Student: What is the target, and where does the binder sit on it?

Tutor: It is a transcription factor zinc-finger domain-containing protein from an unclassified Bradyrhizobium. The binder, a nanobody, is modeled against a site spanning strands, a cysteine-bearing loop and neighboring helices. All structures and binding effects here are computed, and none has been tested by experiment.

Student: Here is the target sequence: MFAEMRGRRNMANLKPISCPLCGAEAQDITVATFDGRTICCGFCGDYDVSGTVFEAGLLDRLDRRRRLDALERAKGSAPSGKRPMITSHDL

And the starting nanobody: QVQLAESGGGLVQPGGSLRLSCSASGGISSIADSGWYRQAPGKQRELVASITSGWFGNTNYADSVKGRFTISRDNVEKRVYLEMNNLKPEDTAVYYCNAFYALVDYWGQGTQVTVSS

Numbering runs sequentially along each chain, without an antibody scheme. Each round edits the parent, the best design so far. What does the first replacement, S30V, do?

Tutor: Ser30, in the binder's CDR1, hydrogen-bonds to target Ser18. Valine is predicted to weaken binding, so the parent stays. The variant cannot be placed reliably, which leaves the missing hydroxyl as only a plausible cause.

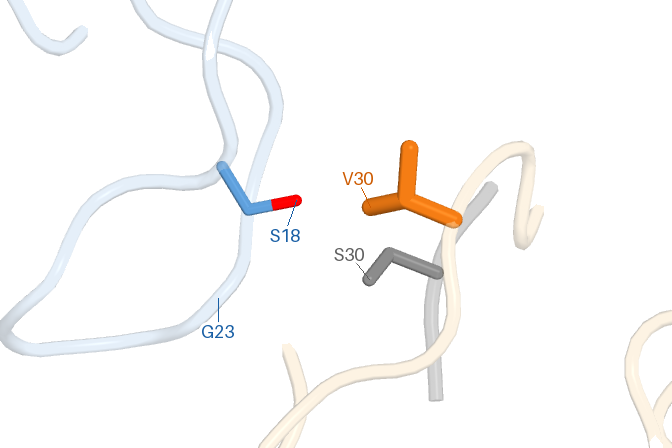
S30V is overlaid on the parent's pose near target Ser18 and Gly23, with the old side chain gray, the new one orange and target residues blue. These views use one predicted model apiece and draw its polar contacts as dashes; the discussion ignores those that don't recur across predictions.

Student: What about N58I, in CDR2?

Tutor: Asn58 rests against target Asp60. Predicted affinity is essentially unchanged, and the replacement is not kept. Isoleucine lies against the same residue, suggesting that this contact does not need an amide.

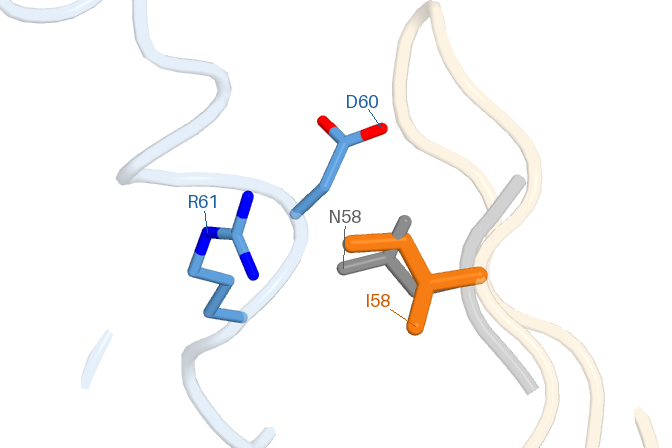
N58I is shown beside target Asp60 and Arg61.

Student: And L103G, in CDR3?

Tutor: Leu103 packs against target Cys22, Phe43 and Leu68. Glycine is predicted to strengthen binding, and this variant becomes the parent. Gly103 hardly reaches those residues, and binder Thr52 loses a hydrogen bond to the target's Asp60 backbone, so the contacts do not explain the gain. Perhaps glycine lets the loop settle more comfortably.

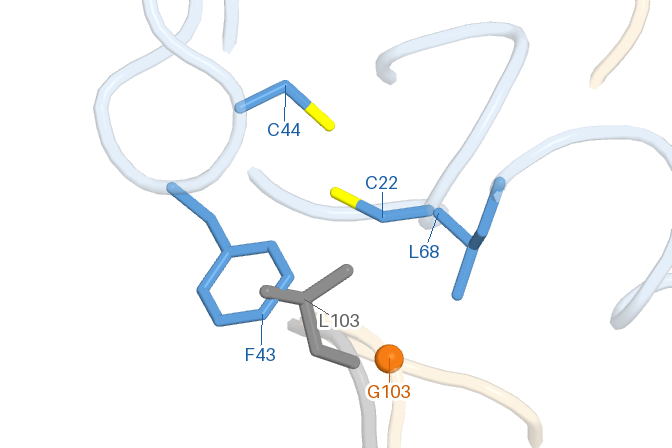
L103G is shown with target Cys22, Phe43, Cys44 and Leu68.

Student: How does N58I fare on this parent?

Tutor: Asn58 still leans on target Asp60, and predicted binding again stays level. Isoleucine simply takes over the contact, and the parent remains as it was.

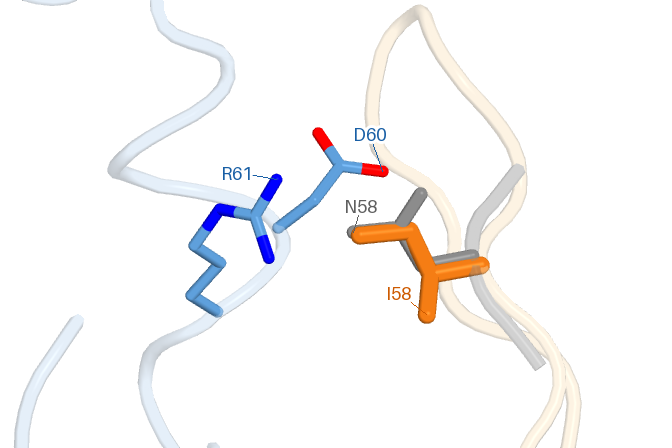
N58I appears next to target Asp60 and Arg61.

Student: What happens with A32G/N58I?

Tutor: Binder Ala32 only grazes target Ser18, while Asn58 meets target Asp60. The pair is predicted to improve binding, and both replacements carry forward. Gly32 makes little contact and Ile58 stays against Asp60. Binder Ser29 gains a backbone hydrogen bond to target Glu25, and binder Ser30 now touches Glu25 and bonds to the target's Gly23 backbone, although binder Asp33 loses its salt bridge to target Arg64. Since N58I alone was neutral, glycine may be helping CDR1 reseat, but A32G is not tested by itself.

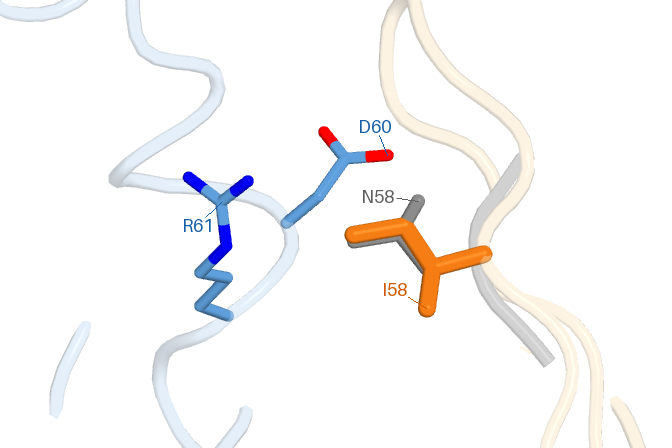
The N58I half of the pair is shown with target Asp60 and Arg61.

Student: What does S30V do in this setting?

Tutor: Ser30 now hydrogen-bonds to target Ser18 and the Gly23 backbone, and touches Glu25. Predicted affinity is lower with valine, so serine stays. Val30 contacts target Pro16, Ile17, Ser18 and Glu25, but both hydrogen bonds vanish, as does one from the binder's Ile31 backbone to Ser18. Nonpolar packing seems a poor substitute for these polar links.

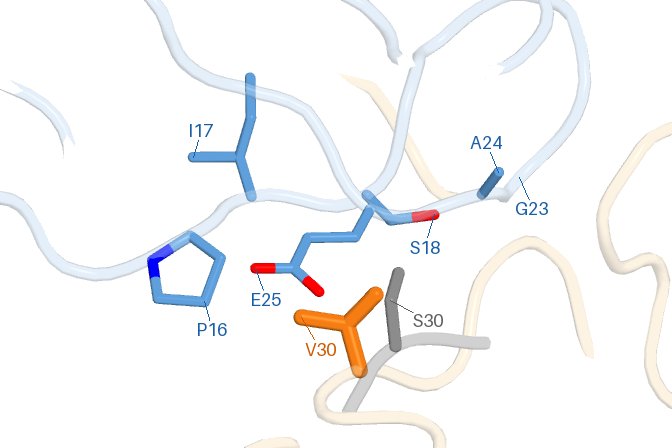
S30V is shown among target Pro16, Ile17, Ser18 and Glu25.

Student: And Y101N, in CDR3?

Tutor: Tyr101 lies across target Gly23, Ala24 and Glu25 and hydrogen-bonds to Glu25. Asparagine is predicted to diminish binding greatly and is dropped. It bonds to the Gly23 backbone but gives up the packing and the Glu25 bond. The small amide probably cannot cover this strand as the ring does, despite new contacts elsewhere.

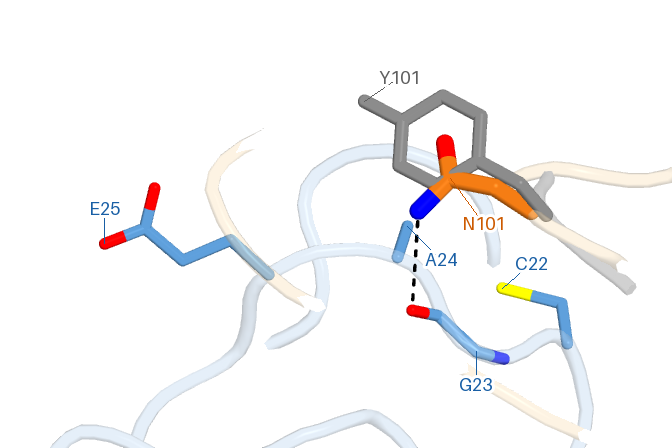
Y101N is shown along target Cys22, Gly23, Ala24 and Glu25.

Student: What comes of S29T?

Tutor: Ser29 hydrogen-bonds to target Glu25 through both backbone and side chain. Predicted binding is about the same, and the parent stands. Threonine keeps both bonds, presumably because it also carries a hydroxyl.

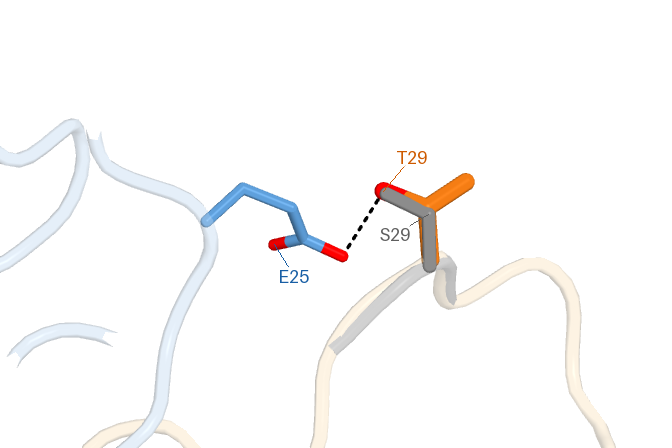
S29T is shown facing target Glu25.

Student: How about S53G, in CDR2?

Tutor: In this parent, Ser53 only brushes target Ser18 and Cys19. Glycine is predicted to boost binding and joins the parent. It has just a faint contact with target Asp60. Elsewhere, the binder's Gly103 backbone gains a hydrogen bond to target Arg65, while its Phe56 backbone loses one to Asp60. The benefit may be indirect, through added loop freedom.

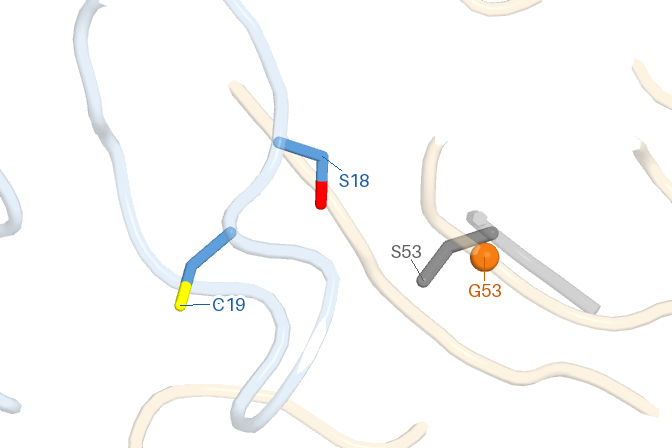
S53G is shown near target Ser18 and Cys19.

Student: What does the round with S30K/G54D give?

Tutor: Ser30 sits against target Ser18 and Glu25 and bonds to the target backbone from Gly23 to Glu25. Gly54 scarcely meets target Ser18 and Pro20. Predicted binding is far weaker, and the pair is discarded. No trustworthy arrangement emerges. Lysine could disrupt the serine's bonds, or aspartate could strain CDR2, but their effects cannot be separated.

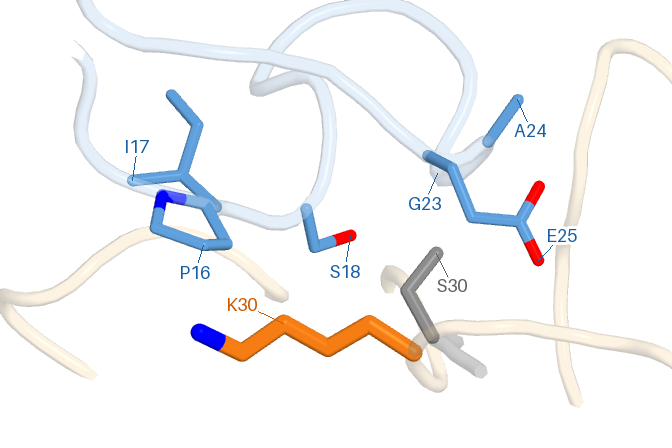
S30K is overlaid on the parent's pose near target Ser18, Gly23, Ala24 and Glu25.

Student: And D33G?

Tutor: In the current parent, Asp33 forms salt bridges with target Arg64 and Arg67. Glycine is predicted to impair binding severely, so aspartate stays. The variant's placement is uncertain, but removing the negative charge that faces these arginines is a likely cause.

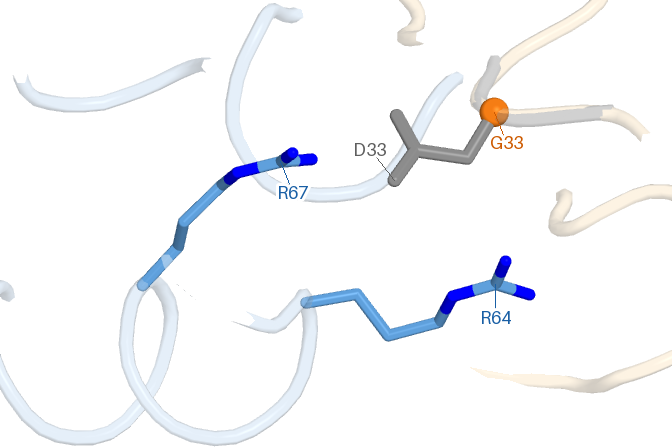
D33G is overlaid on the parent's pose beside target Arg64 and Arg67.

Student: What is the effect of T52K?

Tutor: Thr52 touches target Asp60 and hydrogen-bonds to it. Predicted affinity is lower with lysine, which is not retained. Lys52 bonds to the target backbone at Asp60 and Leu62, but brings its positive charge close to target Arg67. Repulsion probably outweighs those bonds.

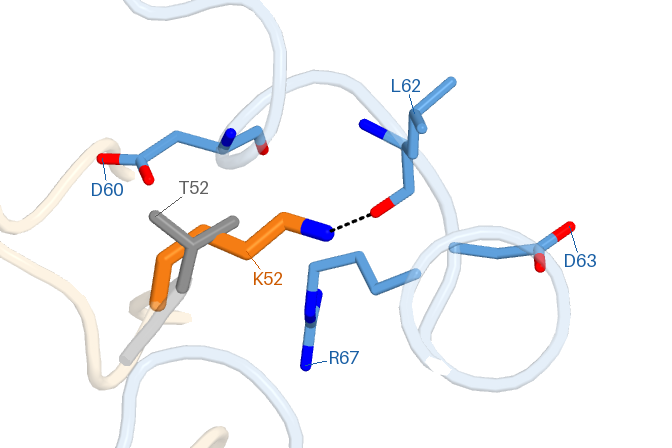
T52K is shown with target Asp60, Leu62, Asp63 and Arg67.

Student: What about Y101F/A102P?

Tutor: Tyr101 covers target Ala24 and Glu25 and bonds to Glu25. Ala102 touches target Phe43 and shares a backbone hydrogen bond with target Cys22. Together the replacements are predicted to weaken binding sharply, and neither is kept. There is no dependable model of the new contacts. Phenylalanine lacks the hydroxyl and proline lacks a backbone NH, so either or both could be responsible.

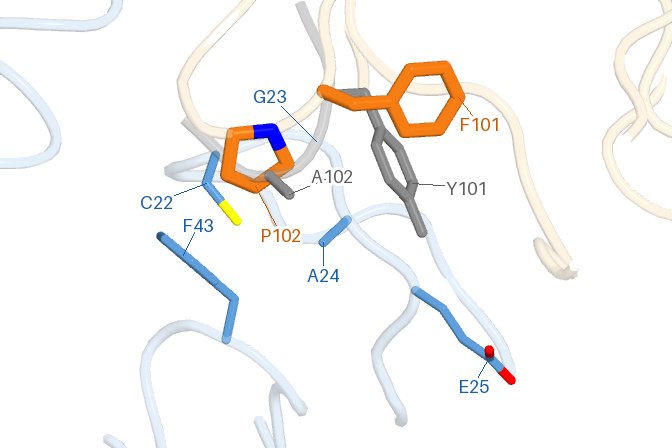
Y101F/A102P is shown with target Cys22, Ala24, Glu25 and Phe43.

Student: How does I31N turn out?

Tutor: Ile31 bonds through its backbone to target Ser18. Predicted binding is weaker, so isoleucine remains. Asn31 preserves that bond, leaving no local explanation. Binder Trp55, however, loses target Leu59 and picks up target Ile17 and Asp28, which hints at a less favorable seating of CDR2.

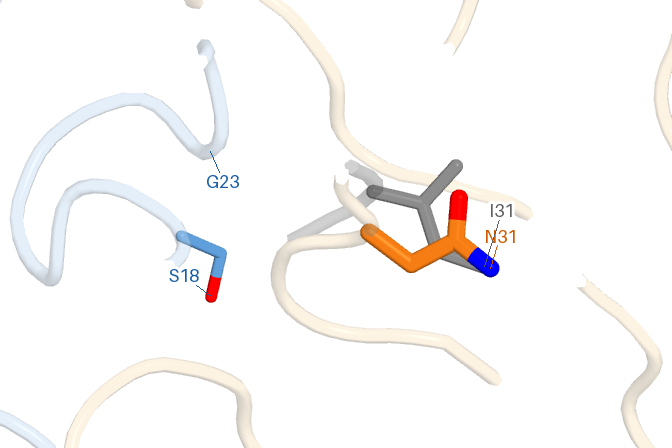
I31N is shown near target Ser18 and Gly23.

Student: And I58Y?

Tutor: Ile58 rests on target Asp60. Predicted affinity hardly moves, and the parent is unchanged. Tyrosine also reaches target Arg61, and the binder's Phe56 backbone regains its bond to Asp60, without evident benefit. This position appears tolerant.

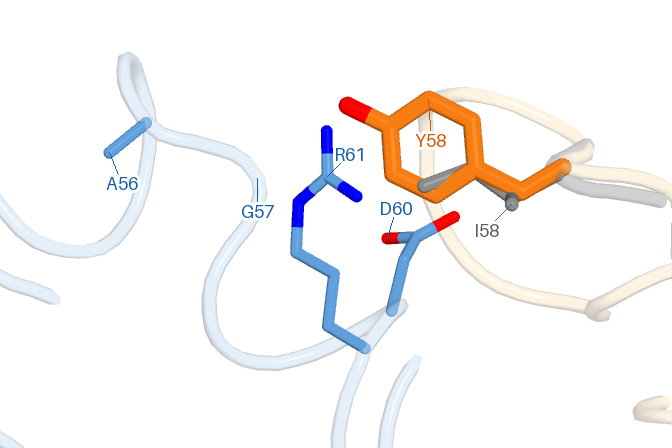
I58Y is shown with target Ala56, Gly57, Asp60 and Arg61.

Student: What does G32I do?

Tutor: Gly32 makes only glancing contact with target Ser18 and Gly23. Isoleucine is predicted to diminish binding greatly and is rejected. It packs against target Pro20 and Gly23, but binder Ser29 loses its hydrogen bonds to target Glu25, and binder Ser30 loses its packing with Ser18. The bulk probably displaces CDR1, consistent with alanine and glycine both being accommodated.

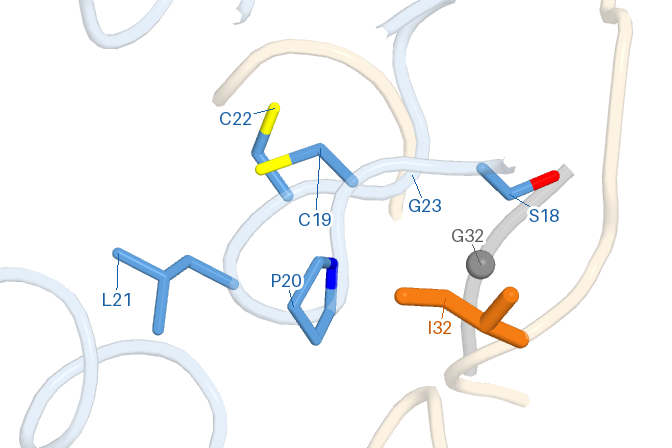
G32I is shown beside the target stretch from Ser18 to Gly23.

Student: Which design is best overall?

Tutor: The one carrying A32G/S53G/N58I/L103G. Its predicted binding is far stronger than the starting nanobody's, and its interface is modeled with confidence. Its sequence is: QVQLAESGGGLVQPGGSLRLSCSASGGISSIGDSGWYRQAPGKQRELVASITGGWFGITNYADSVKGRFTISRDNVEKRVYLEMNNLKPEDTAVYYCNAFYAGVDYWGQGTQVTVSS

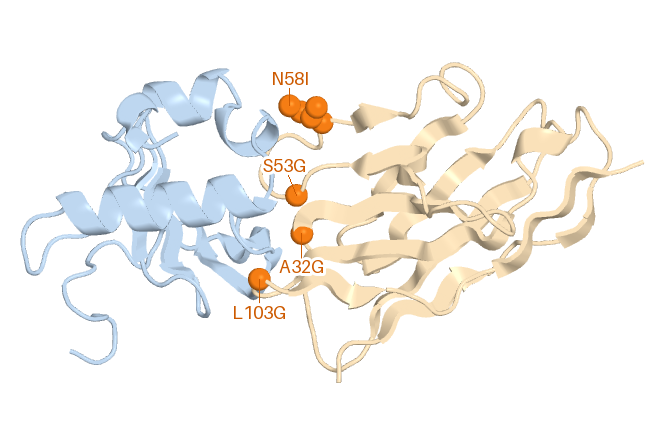
The final complex is shown with the target pale blue, the binder pale orange and the side chains that differ from the start as orange spheres.

Student: So what does this target want from a binder?

Tutor: Along the target's Ser18 to Glu25 stretch, the predictions favor a close, hydrogen-bonded fit. On the binder, that means serine or threonine at 29, serine at 30, isoleucine over asparagine at 31, and tyrosine at 101, with the backbones of Ala102 and Gly103 pairing with target Cys22. Facing target Arg64 and Arg67, they favor the acidic Asp33, and beside target Asp60, the small, neutral Thr52.

In the model, binder Trp55 also nestles among target Pro20, Arg37, Ile39, Val49, Phe54 and Leu59, with binder Phe56 alongside, while binder Asn98, Phe100 and Asp105 engage target Arg64. These binder positions are never varied, so their importance is inferred from contacts alone.

The predictions also favor glycine at binder positions 53 and 103, and probably 32, while 58 accepts asparagine, isoleucine or tyrosine. They argue against bulk at 32, positive charge at 52, and stripping the polar contacts from 30, 33 or 101.